The target is a DNA repair protein from Halanaerobiales, possibly a single domain of it, and the starting design is an 89-residue minibinder.

Target sequence: MIIKQSILQFEIGENLSLNYGHYLRGYFANRFSEVLFHNHLQDGKLRYGYPLIQYKIVEGKPIVIGLNEGADLLGKYFLDLTELVLRNKVYKGFEKKLEVKNIKIKTTSTMKYCYQFLSPWVALNQKNYHIYLQNKNSMHFNEKEFLQRLLVGNILSFAKSIGWWVESQIFILPEVRQVMVNFKGQKLIGFVGHFYSNVALPDLIGLGNSSARGFGTIKRKVRI

Starting design: SSELVKIARNEIENNKYLTEEERKELREALRRWEETGDKEYIIYVLKKIIERIKNGVSGGKGDEVEDDEEDKAILINVLKILVREVEED

This is the structural model for those sequences.
Amino acid sequence: MIIKQSILQFEIGENLSLNYGHYLRGYFANRFSEVLFHNHLQDGKLRYGYPLIQYKIVEGKPIVIGLNEGADLLGKYFLDLTELVLRNKVYKGFEKKLEVKNIKIKTTSTMKYCYQFLSPWVALNQKNYHIYLQNKNSMHFNEKEFLQRLLVGNILSFAKSIGWWVESQIFILPEVRQVMVNFKGQKLIGFVGHFYSNVALPDLIGLGNSSARGFGTIKRKVRI
Amino acid sequence: SSELVKIARNEIENNKYLTEEERKELREALRRWEETGDKEYIIYVLKKIIERIKNGVSGGKGDEVEDDEEDKAILINVLKILVREVEED
């Protein structure tokens, strides 16, 4: 399957913390009326699904990605984006860059991809967080298989959002460690590291909770 | 674990560097591991696959992908991680 990806990058002259993905989303969601900027109503119904527009801080730089229809919307508004208002600070006079590419999405017969998390993977919703805490020190709890299943679910959510029916088994081998994440004044459990897979995934998409706000952002490792 | 078995079985059936004779041998070793719990069987399976990938010769079950030096390195790392996990647990 082939999808369209756009990558909108801003050179604002300072490094921003990961939490600025939230403020970047707030700016776009208030500026533009299209439902994809809000990640809520995509077809006139209450939308639950993988975000086609995602807001990130990568190496301190604000980046917005769009997938398929989300990519088209970023292209539509690219020239109009001459100002950013983030956490009550106004940025003007910055350089911006829009890159557009076609990405082939597929499974392979064997695991041949390695992805690094560029930001913590927020794997646990509130329910799974309690299960994880109650069981993680148990002799019978297989943490790696638990996280593997969650990551497969995140990839299937992405596949659904692009209309991709996955015909083959997805293989995942996570190599991650637990970290504490501060998001909106709350402490969350996140995971950092990498994972191996047989799925070709686009760079800079997010997996897990709050992926639209820059958590769980992946990049393929070219040399291991 | 169940993921280890799935990955090992997938490589036995689909790895292009194995001959059919090697697939038969490795299926038997995987079966003996499942029957006995003896880690030596699964370690043998994983290490044999690593050695066949390192030799770089297709075992007669071709796949259309040709640019494979990085693909080999990634798969070797996966298999080495699995060996380490078996040896530690």

The binder sits on the target mainly through its first and fourth helices. Helix 1 lies along the target's loop residues S109, T110, M111 and F171, with the binder's N-terminus beside E145. Helix 4 crosses the target's strand residues K112, Y113, L173, E175 and Y196 and ends near K144.

All structures and effects described here are computed, and none has been confirmed by experiment. Each mutant is compared with the parent sequence, meaning the best design up to that point.

## Mutant 1: E3M

Binder E3, in helix 1, packs against the target's Q148 and makes a backbone hydrogen bond with E145. Compared with the parent sequence, E3M is predicted to produce much tighter binding. M3 loses the hydrogen bond but keeps Q148 and reaches F171, which binder K6 now also touches. Methionine probably suits this aromatic surface, and it removes a negative charge near E145. This mutant becomes the parent sequence.

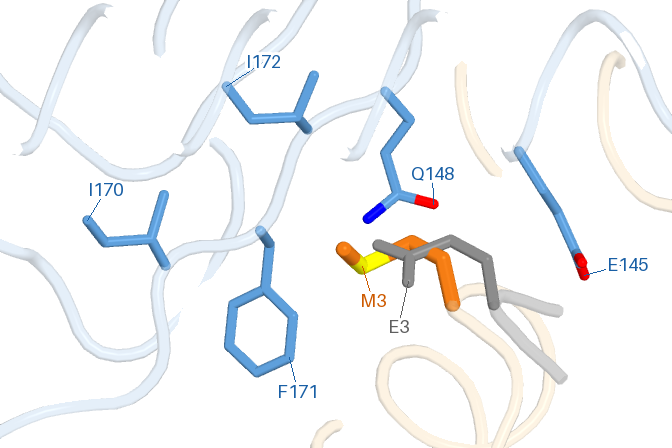
E3M near target E145, Q148 and F171, with the old side chain gray, the new one orange and target residues blue. Dashes in these pictures mark polar contacts in a single prediction; the discussion ignores those that don't recur across predictions.

## Mutant 2: I74W

Binder I74, in helix 4, rests against the target's K112, Y196 and I224. The computed verdict on I74W is that it strongly destabilizes binding. The mutant has no reliable placement on the target, plausibly because the large indole does not fit the space that isoleucine fills. I74 stays.

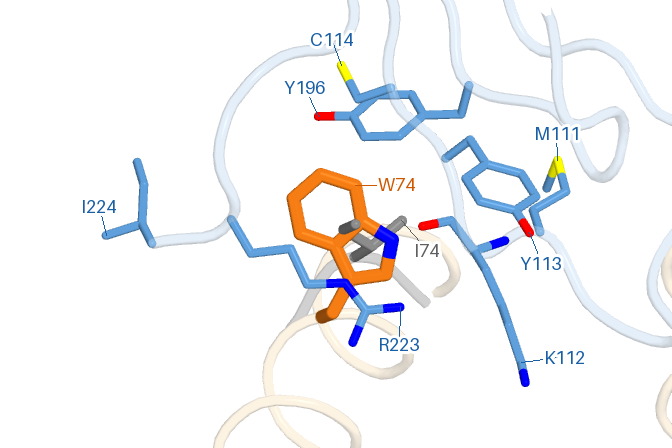
I74W among target M111, K112, Y113, Y196 and I224.

## Mutant 3: E85Q

Binder E85, in helix 4, packs against and forms a salt bridge with the target's K144, while lying near the like-charged E175. Given E85Q, the binder is expected to bind about as before. Q85 still touches K144, and losing both an attraction and a repulsion may roughly balance out here. The change is not kept.

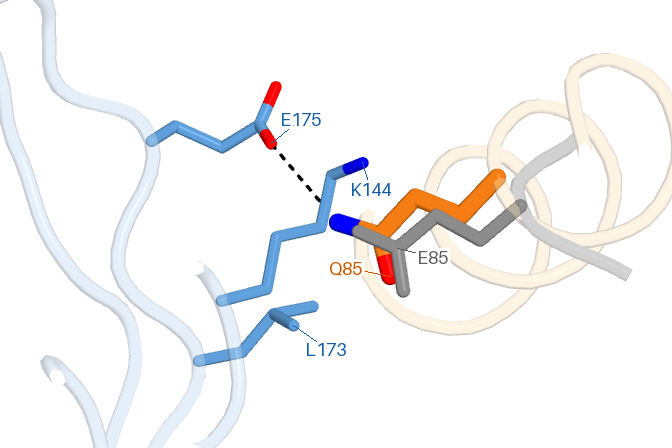
E85Q beside target K144, L173 and E175.

## Mutant 4: D38E

Binder D38 lies in a loop and makes no lasting contact with the target. Relative to the parent sequence, D38E gives equivalent predicted binding. E38 keeps the charge and likewise stays clear of the target, so the parent sequence stands.

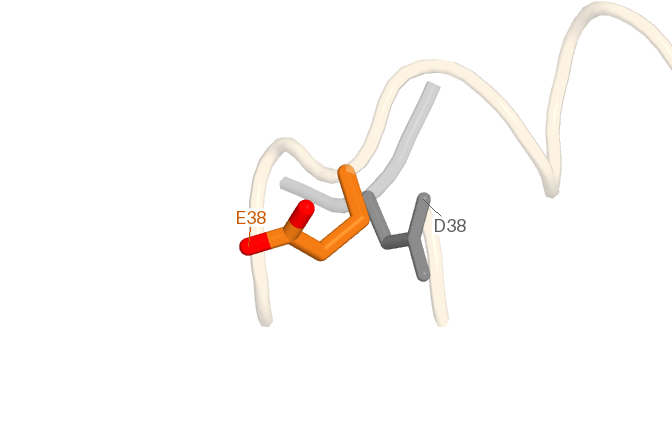
D38E, with no target residue near enough to draw.

## Mutant 5: E40S+D89S

Neither binder E40, in helix 3, nor the C-terminal D89 touches the target consistently. The pair E40S+D89S is modelled as stabilizing for binding. Neither serine reaches the target, but helix 1 shifts its contacts. I7 gains L173, and E11 trades its hydrogen bond to T110 for packing there and a hydrogen bond to the M111 backbone, while K6 leaves Q169 and F171. Any effect of removing these negative charges is presumably indirect and cannot be assigned to either change. Both enter the parent sequence.

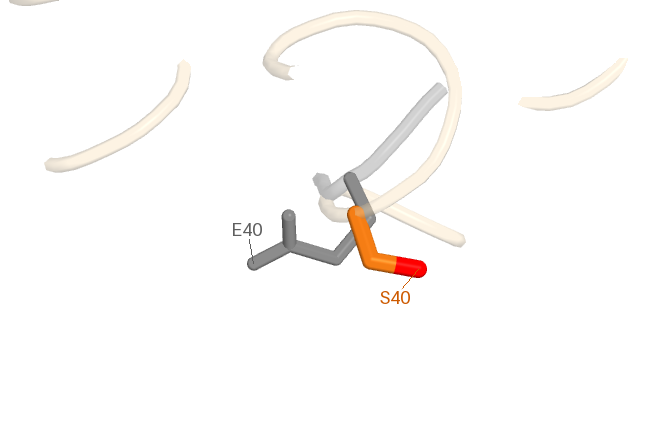
E40S, with the old binder laid onto the new pose and no target residue near enough to draw.

## Mutant 6: E85Q

In the new parent sequence, binder E85 still pairs with the target's K144 and lies near E175. If the binder now receives E85Q, it is predicted to bind worse. Q85 touches K144 without a salt bridge, and I7 and E11 lose the contacts gained in mutant 5. Since the same change was neutral earlier, the value of this salt bridge may depend on the rest of the sequence. E85 is retained.

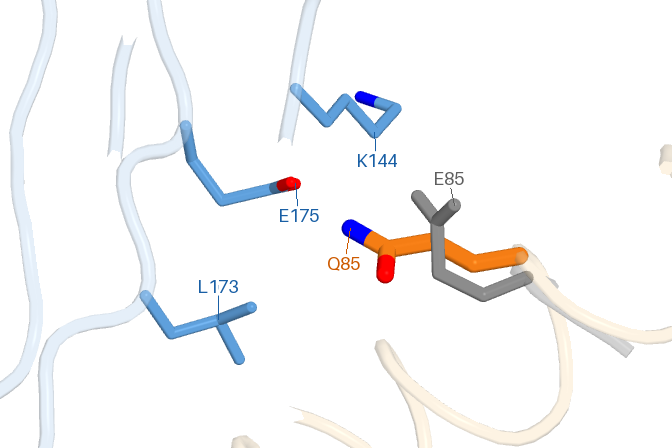
E85Q with target K144, L173 and E175.

## Mutant 7: N77A

Binder N77, in helix 4, packs against the target's Y196 and hydrogen bonds to it. Set against the parent sequence, N77A yields similar predicted binding. A77 preserves the packing without the hydrogen bond, which suggests that the bond contributes little. The change is not adopted.

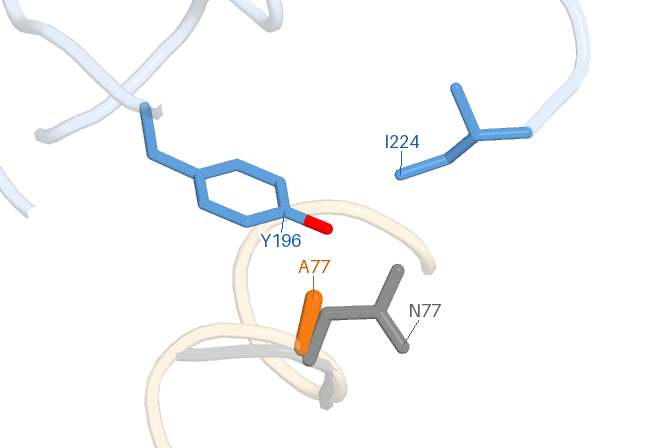
N77A next to target Y196 and I224.

## Mutant 8: R84N

Binder R84, in helix 4, forms a salt bridge with the target's E175 and lies near the like-charged K144. The prediction for R84N is a large destabilization of binding. N84 has no lasting target contact, and the I7 and E11 contacts from mutant 5 disappear. Asparagine is probably too short to reach E175 and has no charge to pair with it. R84 stays.

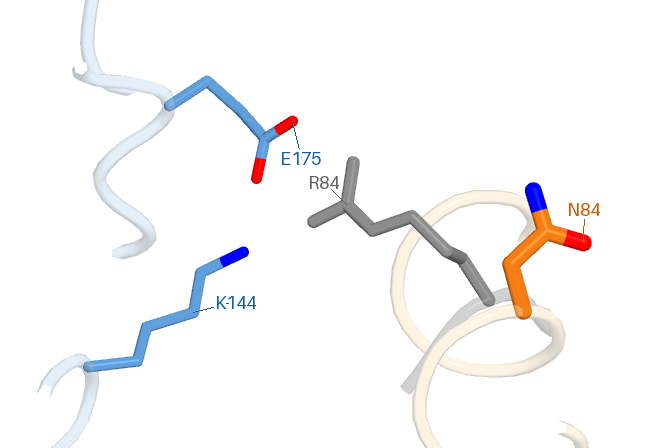
R84N near target K144 and E175.

## Mutant 9: D38E

Binder loop residue D38 remains out of contact with the target in the current parent sequence. With D38E, this binder is expected to bind less well. E38 makes no contact either, yet I7 and E11 again lose their recent gains. Nothing at position 38 explains this, and the helix 1 arrangement may simply be easy to disturb in the model. The change is dropped.

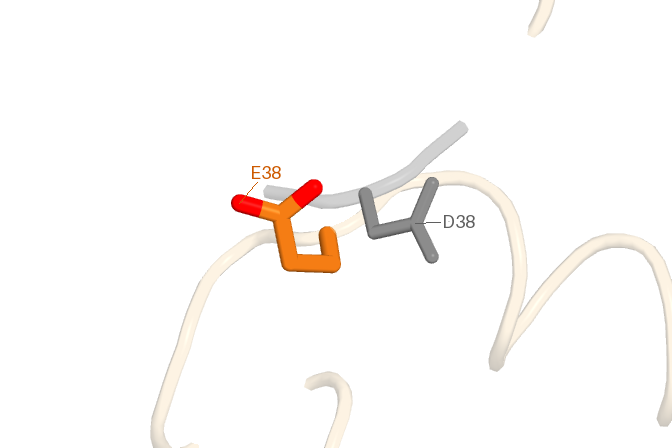
D38E, too far from the target for any of its residues to be drawn.

## Mutant 10: L4A+E85Q

Binder L4, in helix 1, only grazes the target's L173, while E85 pairs with K144. Compared with the parent sequence, L4A+E85Q is predicted to produce much looser binding. A4 leaves the target, Q85 keeps only its packing on K144, and the same I7 and E11 contacts are lost. The drop exceeds that of E85Q alone, hinting that L4 helps support helix 1, although L4A is not tested separately. Neither change is kept.

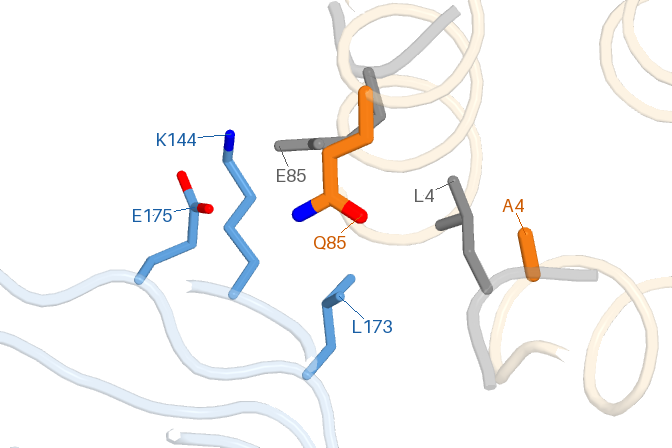
L4A+E85Q with target K144, L173 and E175.

## Mutant 11: W33Y+N77A

Binder W33, in helix 2, has no regular target contact, whereas N77 packs against and hydrogen bonds to the target's Y196. The computed effect of W33Y+N77A on binding is neutral. Y33 stays off the interface, A77 still meets Y196, and binder E70 loses its contact with V222. The hydrogen bond again appears dispensable. The parent sequence stands.

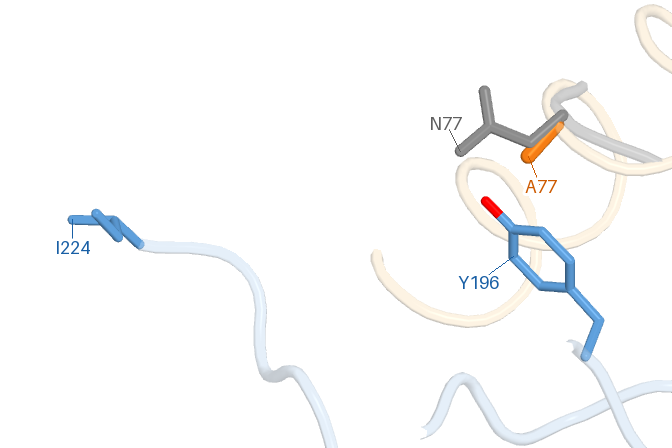
N77A beside target Y196 and I224.

## Mutant 12: M3E+N77F

Binder M3 rests on the target's Q148 and F171, and N77 on Y196. A binder carrying M3E+N77F is predicted to bind far worse, and the model cannot place it with confidence. Restoring glutamate undoes the favorable change of mutant 1, and phenylalanine may crowd Y196, but the cost of N77F alone is unknown. Both changes are rejected.

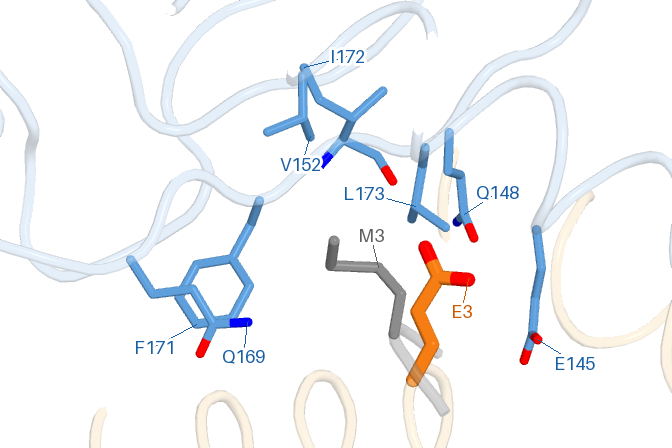
M3E near target E145, Q148 and F171, with the mutant laid onto the earlier design's pose.

## Mutant 13: G59P

Binder G59 sits in a loop with no sustained target contact. Relative to the parent sequence, G59P produces comparable predicted binding. P59 also stays off the target, so restricting the backbone here seems to matter little. It is not carried forward.

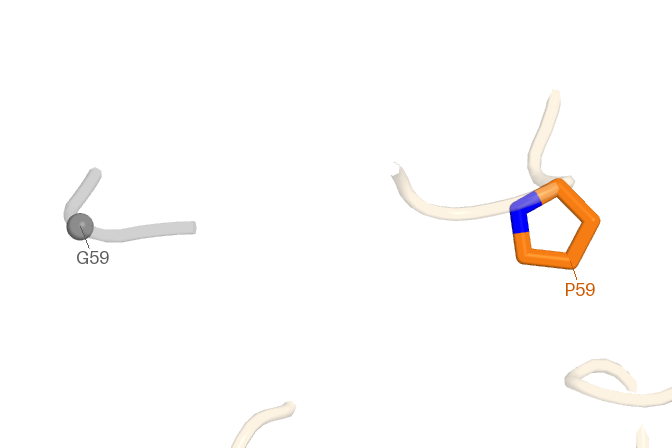
G59P, with the old binder laid onto the new pose and no target residue in drawing range.

## Mutant 14: N15I+E70A

Binder N15, in the loop after helix 1, touches the target's T110, and E70, in helix 4, touches V222. N15I+E70A is modelled as strongly destabilizing for binding. I15 only brushes T110, A70 loses V222, and binder E11 and I74 both stop packing against M111. Mutant 11 lost the V222 contact without penalty, so the wider loosening around M111 is a likelier cause, though neither change can be singled out. Neither is kept.

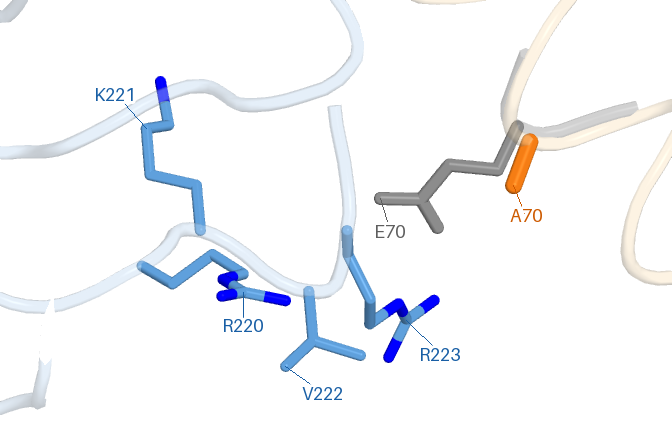
E70A near target R220, K221, V222 and R223.

## Mutant 15: I49V

Binder I49, in helix 3, makes no persistent contact with the target. Given I49V, the binder is expected to bind much as it did. V49 also stays clear, and binder E70 again leaves V222 at no evident cost. The parent sequence is unchanged.

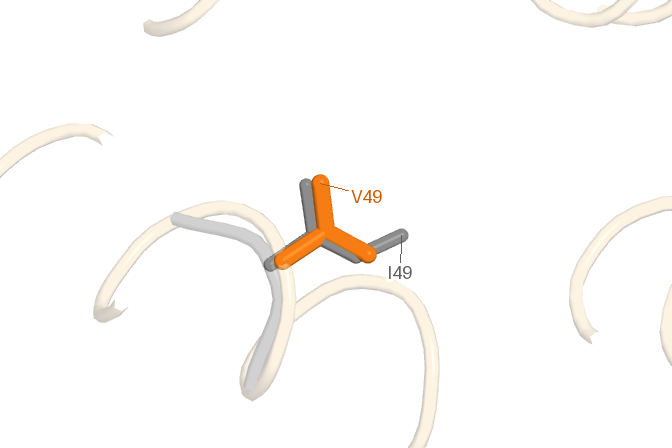
I49V, with no target residue close enough to show.

## Mutant 16: I74P

Binder I74 now nestles among the target's M111, K112, Y113 and I224. Against the parent sequence, I74P gives much looser predicted binding. P74 retains only K112, N77 loses its hydrogen bond to Y196, and E70 moves from V222 to R223. Proline probably underfills the site and distorts helix 4. Together with I74W, this suggests a need for a medium-sized side chain compatible with a helix. I74 stays.

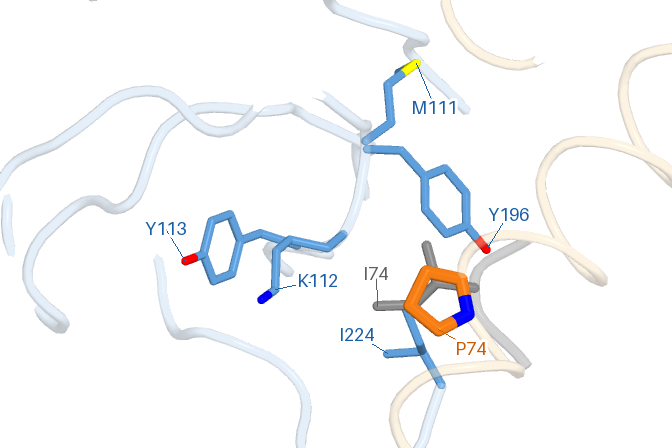
I74P among target M111, K112, Y113, Y196 and I224.

## Mutant 17: I7Q+I81W

Binder I7, in helix 1, packs against the target's M111, F171 and L173, and I81, in helix 4, against L173, E175 and Y196. The predicted verdict on I7Q+I81W is a severe destabilization of binding. Q7 keeps M111 and F171, loses L173, and hydrogen bonds to Q148 and the I172 backbone. W81 touches only L173. The new bonds apparently cannot offset the poorer hydrophobic fit, but the two changes are not separable. Neither is adopted.

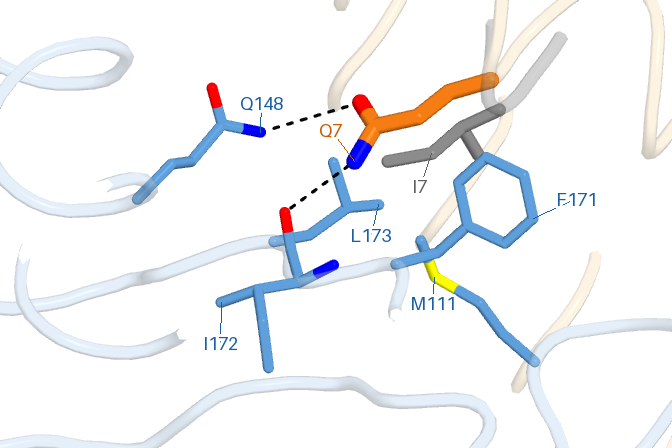
I7Q near target M111, Q148, F171, I172 and L173.

## The final design and the target's preferences

The best design is mutant 5, which carries E3M+E40S+D89S. It has a confidently modelled interface and is predicted to bind far better than the starting design.

Final design: SSMLVKIARNEIENNKYLTEEERKELREALRRWEETGDKSYIIYVLKKIIERIKNGVSGGKGDEVEDDEEDKAILINVLKILVREVEES

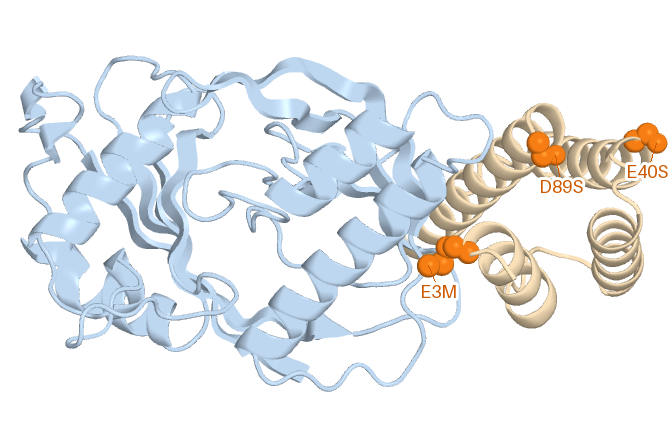
The final complex, with the target pale blue, the binder pale orange and the side chains that differ from the start as orange spheres.

The predictions favor a binder that covers the target's hydrophobic M111, F171 and L173 with medium-sized nonpolar side chains. Binder position 3 does better with methionine than glutamate beside F171, and position 74 does best with isoleucine among the residues tried. I7, V78 and I81 complete the packing, although I7 and I81 are changed only together and V78 is untested.

Around this patch, the predictions favor a long, positive side chain at binder position 84 to pair with the target's E175 and, less consistently, glutamate at 85 to pair with K144. The better designs keep binder L4, N15 and E70, and the best has E11 bonded to the target's M111 backbone. Position 77 accepts asparagine or alanine against Y196. Serines at 40 and 89 help as a pair, for reasons the contacts leave unclear.

The predictions argue against an acid at binder position 3, tryptophan or proline at 74, a short neutral residue at 84, and a polar residue at 7 combined with a bulky one at 81.